Engineer: The target is ParE, a plasmid stabilization system protein from Weeksellaceae. The site lies on its helices, and the binder is a 72-residue minibinder.

Target sequence: MAYNVKISPVAKAEVRKAVAYYRKEASLKVAQNFVADYELTLKKIVQKPFFQIYYKDFRGLTFSKYPYIIFYQIDETNKFIFVKAVFNASQDIGKRPK

Starting binder: SKSELEKEFDEDAKDMSLDELEEYVLFFIFETSDEYWKQDKKDIKKILRKYYKEHEFDDEVKEAIEKMLKRN

In silico complex, binder last:
Amino acid sequence: MAYNVKISPVAKAEVRKAVAYYRKEASLKVAQNFVADYELTLKKIVQKPFFQIYYKDFRGLTFSKYPYIIFYQIDETNKFIFVKAVFNASQDIGKRPK
Amino acid sequence: SKSELEKEFDEDAKDMSLDELEEYVLFFIFETSDEYWKQDKKDIKKILRKYYKEHEFDDEVKEAIEKMLKRN
């Protein structure tokens, strides 16, 4: 049975910001390729039975081409994947408030 | 009546500025795989027609929407 995916409001906003960033700083095509990498990464998460655990029950998978990571939780009993954040590992860490 | 896809899109979009909505529409278009298109194209086209009509999007976003509306 396939997992159902739910994307948090925070993760949705982070993806929109990345699209805006790449569209403005590079091109619409680069922004499109970012989304393709996001979707490929999410598909890998849905398909793989074993995932790396980062912290407690939080897992992460890095993108193939972009410096981003999907942070998510799994409810194996109910077959849900909850995407909690889509994070720029190379740039945004230094600017986030604590 | 509205599909679940349209309800979710409307809820996400309701408080967005035009610039935010343009980025959201582009993301929505770009995340549509061929598989999701086959399943949901009627609903996707309905959403895109509604927002295209109701907003003055920039030309690049308009072109992306128009391409989706012509997609088989």
């Amino acid at each position: 049975m396939a997992y159902n995916v739910k994307i948090s409001p925070v993760a949705k906003a982070e993806v929109r910001k990345a699209v805006a960033y790449y569209r403005k700083e590079a091109s619409l095509k680069v922004a499109q390729n970012f989304v393709a990498d996001y979707e490929l990464t999410l598909k890998k998460i849905v398909q793989k039975p074993f995932f790396q655990i980062y912290y407690k029950d939080f897992r992460g998978l890095t993108f193939s081409k972009y410096p981003y990571i999907i942070f998510y939780q799994i409810d194996e009993t109910n077959k849900f994947i909850f995407v909690k954040a889509v994070f720029n590992a190379s740039q945004d860490i230094g600017k986030r408030p604590k | 009546s509205k599909s679940e896809l349209e309800k979710e899109f409307d809820e996400d979009a309701k408080d967005m500025s035009l610039d935010e909505l343009e980025e959201y529409v582009l993301f929505f278009i770009f995340e549509t795989s061929d598989e999701y298109w086959k399943q949901d194209k009627k609903d996707i086209k309905k959403i895109l027609r509604k927002y295209y009509k109701e907003h003055e999007f920039d030309d690049e976003v308009k072109e992306a929407i128009e391409k989706m509306l012509k997609r088989n």

What does the site look like?

Analyst: It includes the target's basic K12, R16 and R23, nonpolar V15, V19, A20, L28, A31 and V35, polar Q32 and acidic E39. All structures and outcomes here come from comparing computed models, not from measurement.

Engineer: The first round pairs D58→E with E60→Y. The binder's loop residue D58 and helix 4 residue E60 both form salt bridges with target R23, and E60 also rests against R23 and L28. What happens to affinity?

Analyst: Predicted affinity falls, and no reliable pose emerges. Losing a negative charge beside R23 may matter, but the two swaps can't be separated here.

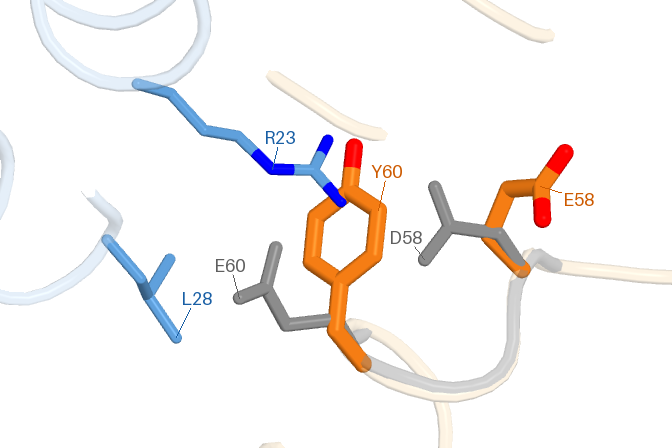
D58→E and E60→Y overlaid on the starting pose near target R23 and L28, with old side chains gray, new ones orange and target residues blue. Throughout, dashed lines are the polar contacts of just the one model drawn; the text goes by what most predictions agree on, which may be fewer bonds.

Engineer: What would you expect from D58→R alone, replacing that loop partner of target R23?

Analyst: Expect weaker binding, likely. The new contacts are uncertain, but two arginines would presumably repel. The starting design remains the current lead.

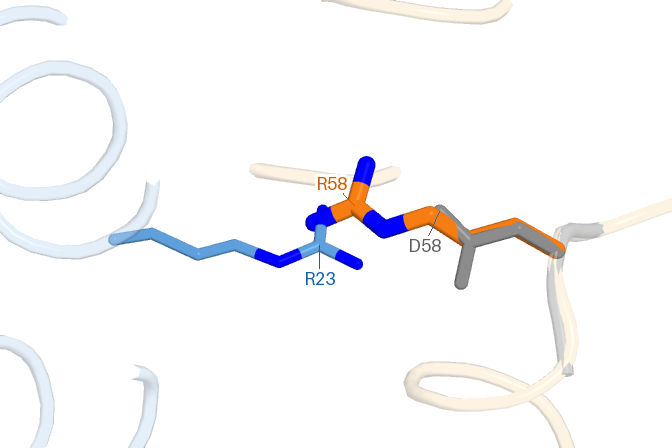
D58→R overlaid on the starting pose beside target R23.

Engineer: Binder F27, on helix 2, touches target V15, V35 and Y38. Hypothetically, would F27→I make binding worse or better?

Analyst: Worse, by prediction, with no dependable placement. Isoleucine keeps the nonpolar character, so its shape may fit poorly in this design.

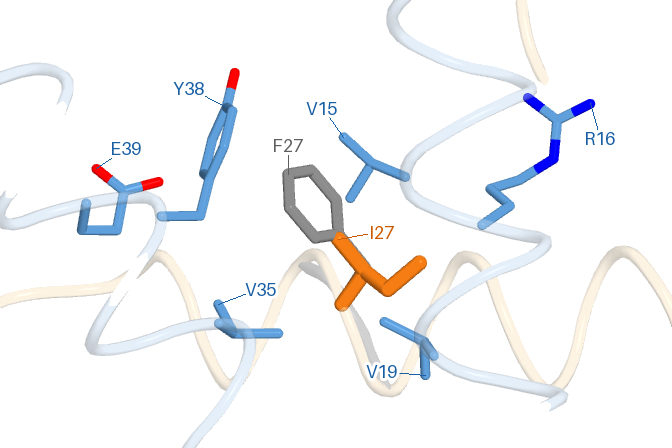
F27→I overlaid on the starting pose near target V15, V35 and Y38.

Engineer: Binder E31, also on helix 2, lies against target E39. Does E31→S strengthen or weaken the complex?

Analyst: It strengthens the modelled complex. Serine still touches E39, and being neutral, probably relieves repulsion between the two acids. This variant becomes the current lead.

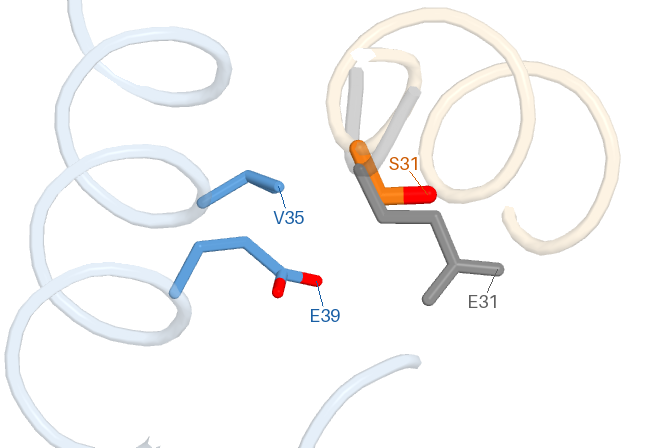
E31→S with target V35 and E39.

Engineer: On helix 2, binder F30 nestles among target L28, A31, Q32 and V35, while binder D58 pairs with target R23. Is F30→Y with D58→K likely to make the binder stickier?

Analyst: No, it's predicted to be far less sticky, and its position is unresolved. A hydroxyl may be costly to bury, and lysine may repel R23. Either could contribute.

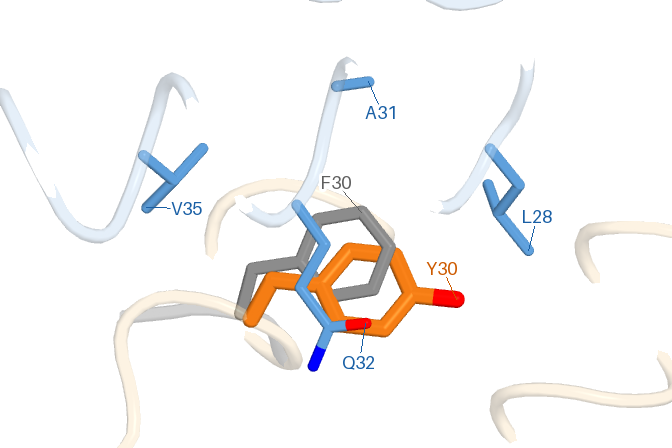
F30→Y overlaid on the lead's pose among target L28, A31, Q32 and V35.

Engineer: Binder D12, on helix 1, forms a salt bridge with target K12. What happens to affinity with D12→N?

Analyst: Computed affinity falls sharply, leaving no trustworthy contacts to read. Asparagine is about the same size but neutral, which suggests that the charge matters.

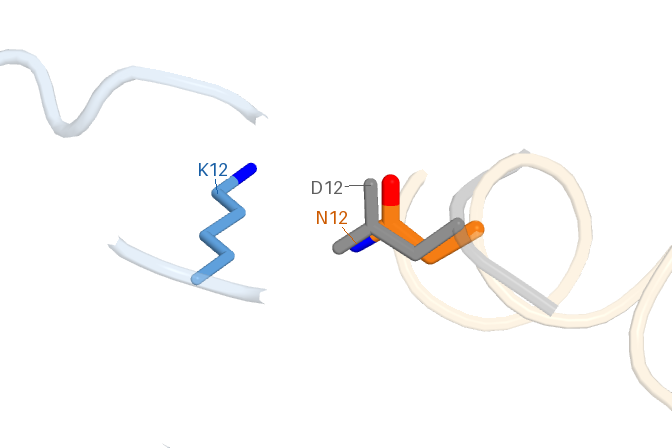
D12→N beside target K12.

Engineer: What would you expect from F27→E with E60→K? The binder's ring touches target V15, V35 and Y38, and its E60 meets target R23 and L28.

Analyst: Expect much weaker binding. The pose is uncertain, but a charge among nonpolar side chains and a lysine facing arginine are both plausible penalties.

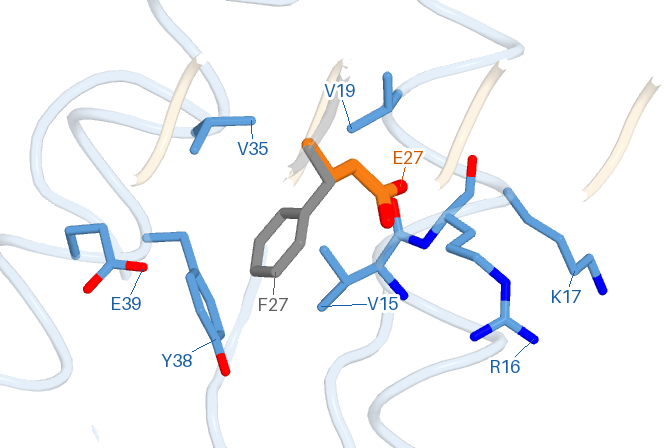
F27→E overlaid on the lead's pose near target V15, V35 and Y38.

Engineer: This round combines F30→E with E60→K, replacing the ring against target L28, A31, Q32 and V35 and the same partner of R23. Would binding be worse or better?

Analyst: Far worse in the prediction, with no settled arrangement. Burying glutamate would mean stripping away its water, though the charge reversal at binder position 60 could also explain the loss.

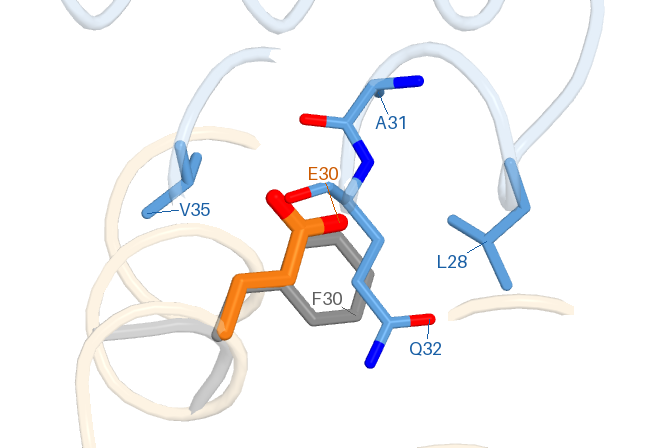
F30→E overlaid on the lead's pose among target L28, A31, Q32 and V35.

Engineer: In the current lead, E23 on helix 2 touches target A20 and forms a salt bridge with target R23. Does E23→M strengthen or weaken the complex?

Analyst: It greatly weakens the predicted complex. Methionine's contacts are unclear, but it cannot make that salt bridge, which may be the cost.

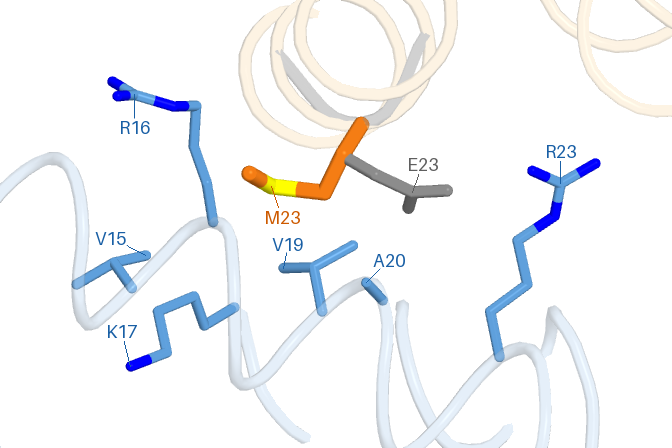
E23→M overlaid on the lead's pose near target A20 and R23.

Engineer: Also on helix 2, binder D19 has no consistent target contact, and Y24 leans on target R16. Is D19→E with Y24→L likely to make the binder stickier?

Analyst: Yes, stickier by prediction. L24 still leans on R16, and E19 finds no regular partner, so the contacts don't explain the gain or say which swap supplies it. Both join S31 in the current lead.

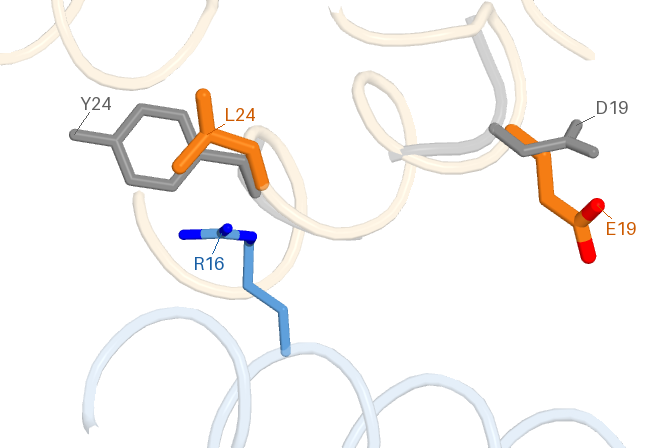
D19→E and Y24→L with target R16.

Engineer: Binder D12 pairs with target K12, and L26 on helix 2 sits against target R23 and L28. What happens to affinity with D12→E and L26→F?

Analyst: Predicted affinity drops steeply, and the binder can't be placed reliably. Each swap keeps its chemical class but adds size, so a misaligned salt bridge or crowding could be responsible.

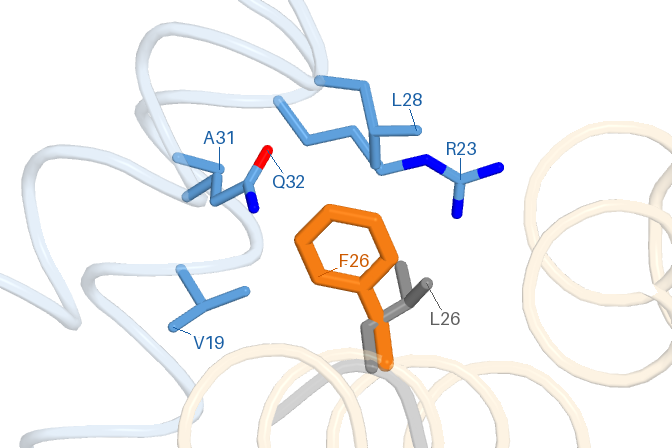
L26→F overlaid on the lead's pose near target R23 and L28.

Engineer: The binder's loop residue M16 touches target R16, and its S31 touches target E39. What would you expect from M16→F with S31→A?

Analyst: Expect weaker binding, probably. F16 keeps the contact with R16, while the new alanine only grazes target V35 and E39. Looser contact there may hurt, though the added ring could too.

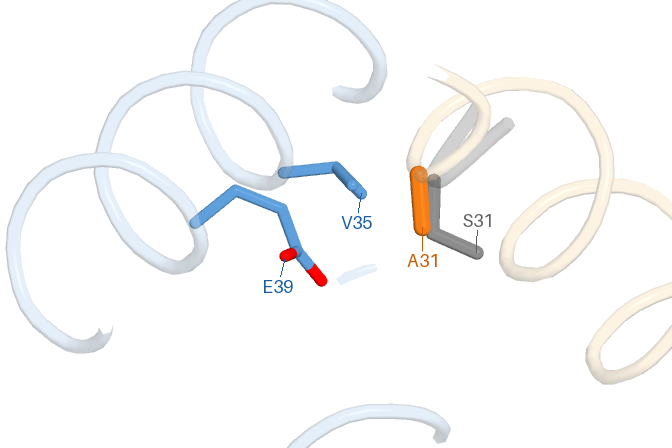
S31→A with target V35 and E39.

Engineer: Binder E60 pairs with target R23 and touches L28. Hypothetically, would E60→I alone make binding worse or better?

Analyst: Much worse, as computed, with no clear pose. Isoleucine might suit L28, but it offers R23 no charge, so the lost salt bridge is the likely cause.

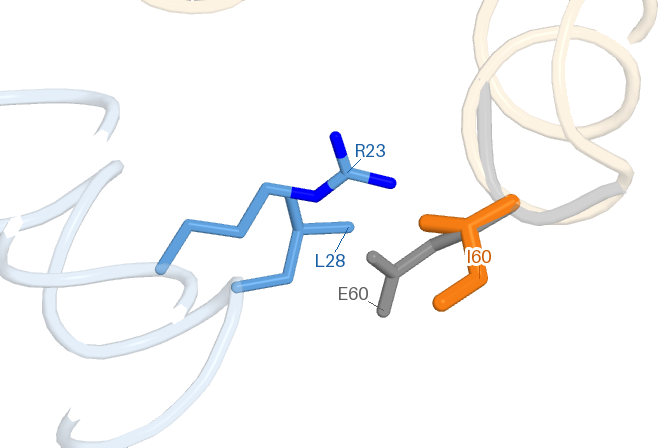
E60→I overlaid on the lead's pose near target R23 and L28.

Engineer: Does D12→Y with F30→W strengthen or weaken the complex? They replace the partner of target K12 and the ring against target L28, A31, Q32 and V35.

Analyst: They weaken the modelled complex severely, and its geometry is uncertain. Given D12→N, losing the acid might be enough. Tryptophan may also be too bulky, but this round can't show that.

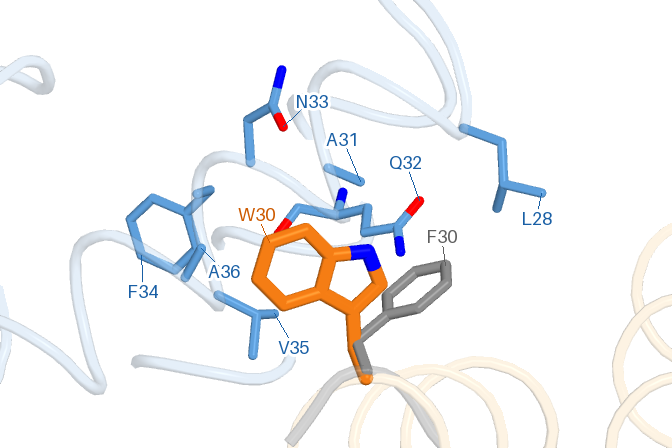
F30→W overlaid on the lead's pose among target L28, A31, Q32 and V35.

Engineer: Is E60→L likely to make the binder stickier, with leucine replacing the acid beside target R23 and L28?

Analyst: No, expect it to be far less sticky. Its contacts are unresolved, but two differently branched nonpolar residues now fare alike, which points to the missing charge.

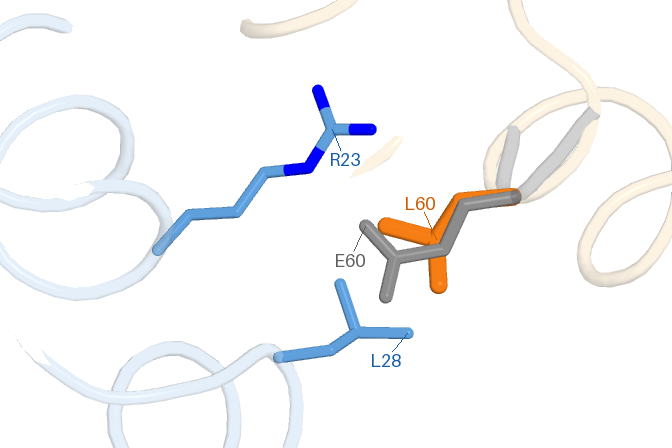
E60→L overlaid on the lead's pose near target R23 and L28.

Engineer: Binder M16 rests on target R16, and E60 meets target R23 and L28. What happens to affinity with M16→E plus E60→I?

Analyst: Modelled affinity falls a long way, without a credible pose. E60→I is already costly alone, and an acid near R16 evidently doesn't rescue it.

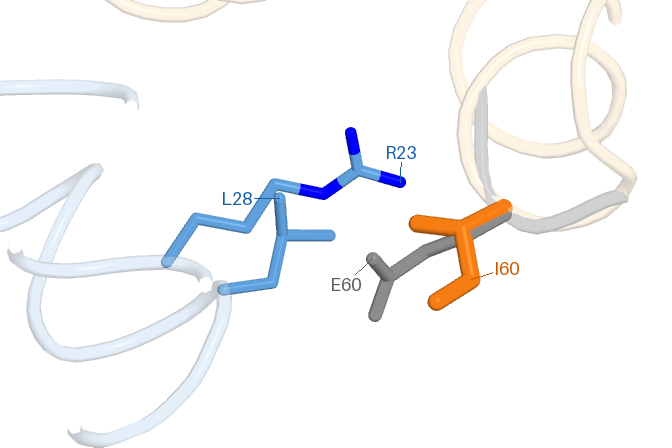
E60→I from the paired swap, overlaid on the lead's pose near target R23 and L28.

Engineer: What would you expect from E23→Y, where the binder's glutamate touches target A20 and pairs with R23?

Analyst: Expect far weaker binding. Tyrosine's placement is doubtful, but like methionine it removes the charge, the simplest explanation for both results.

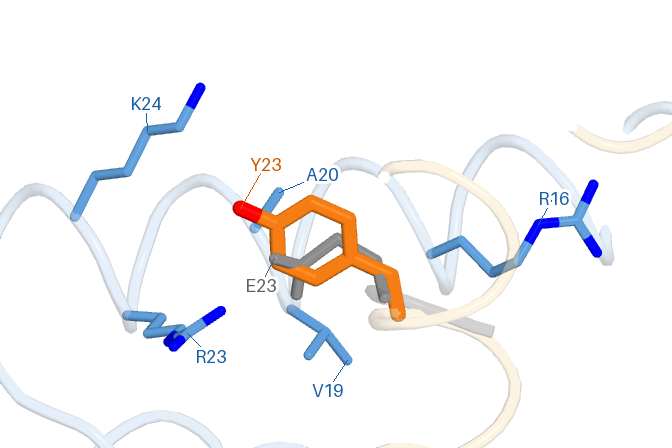
E23→Y near target R16, A20 and R23.

Engineer: Would D12→Y with E23→F make binding worse or better? The first acid pairs with target K12, and the second meets target A20 and R23.

Analyst: Far worse, by prediction, with no convincing arrangement. Both salt bridges would be lost, which fits the single swaps at these positions.

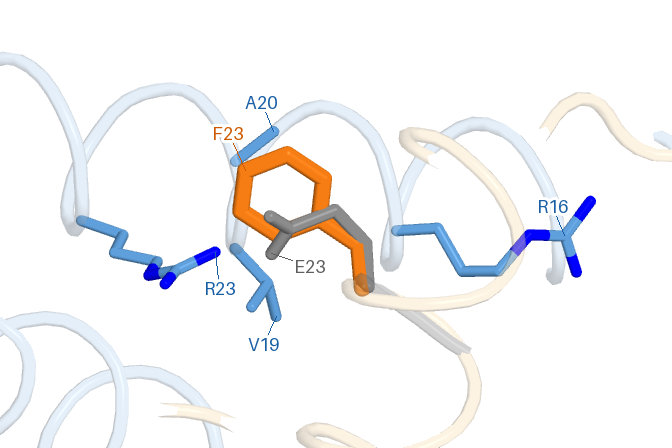
E23→F overlaid on the lead's pose near target R16, A20 and R23.

Engineer: Binder F27 lies against target V15, V35 and Y38. Does F27→V strengthen or weaken the complex?

Analyst: It greatly strengthens the predicted complex and joins the current lead. Valine keeps target V15 and trades V35 and Y38 for R16 and V19, while binder S31 gains a hydrogen bond to target E39. A compact side chain may let the helix seat better. Isoleucine's extra carbon might prevent that, but its loss comes in a binder still carrying D19, Y24 and E31, so context may matter too.

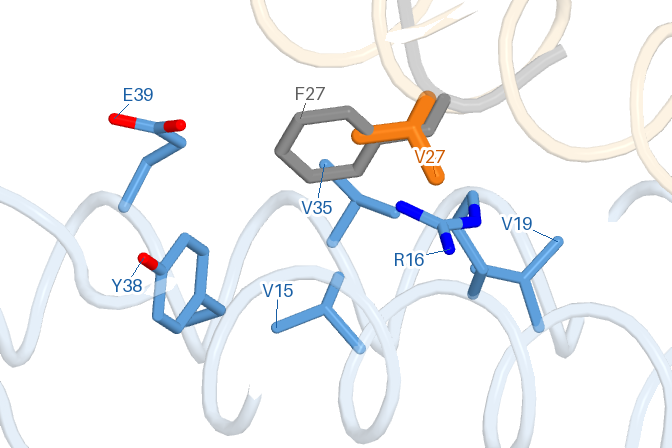
F27→V among target V15, R16, V19, V35, Y38 and E39.

Engineer: Which design ranks best overall?

Analyst: The one carrying D19→E, Y24→L, F27→V and E31→S. It is predicted to bind far better than the start, with a confidently modelled interface.

Its sequence: SKSELEKEFDEDAKDMSLEELEELVLVFIFSTSDEYWKQDKKDIKKILRKYYKEHEFDDEVKEAIEKMLKRN

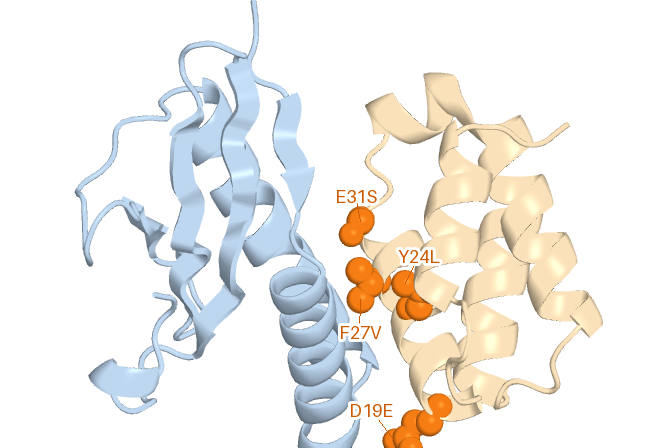
The whole final complex, with the target pale blue, the binder pale orange and side chains that differ from the start as orange spheres.

Engineer: So what does this target want from a binder?

Analyst: The predictions favor a nonpolar face on helix 2, flanked by acids. Compact V27 meets target V15, R16 and V19, L26 meets target R23 and L28, and F30 covers target L28, A31, Q32 and V35. Binder M16 and L24 rest on target R16. Positions 16, 24, 26 and 30 change only in paired swaps, so their individual preferences are less certain.

Around that face, the predictions favor binder D12 facing target K12, which the unvaried E8 also pairs with, and binder D58 and E60 facing target R23. Glutamate is preferred at binder position 23 too, although in the best design it lies against target R16 and A20 without the earlier salt bridge. Opposite target E39, they favor a small, neutral hydrogen bonder, serine, at binder position 31.

They argue against an acid at that position, against removing or reversing the binder's charges at 12, 23, 58 and 60, and against assuming that a larger nonpolar side chain at 27 fits better.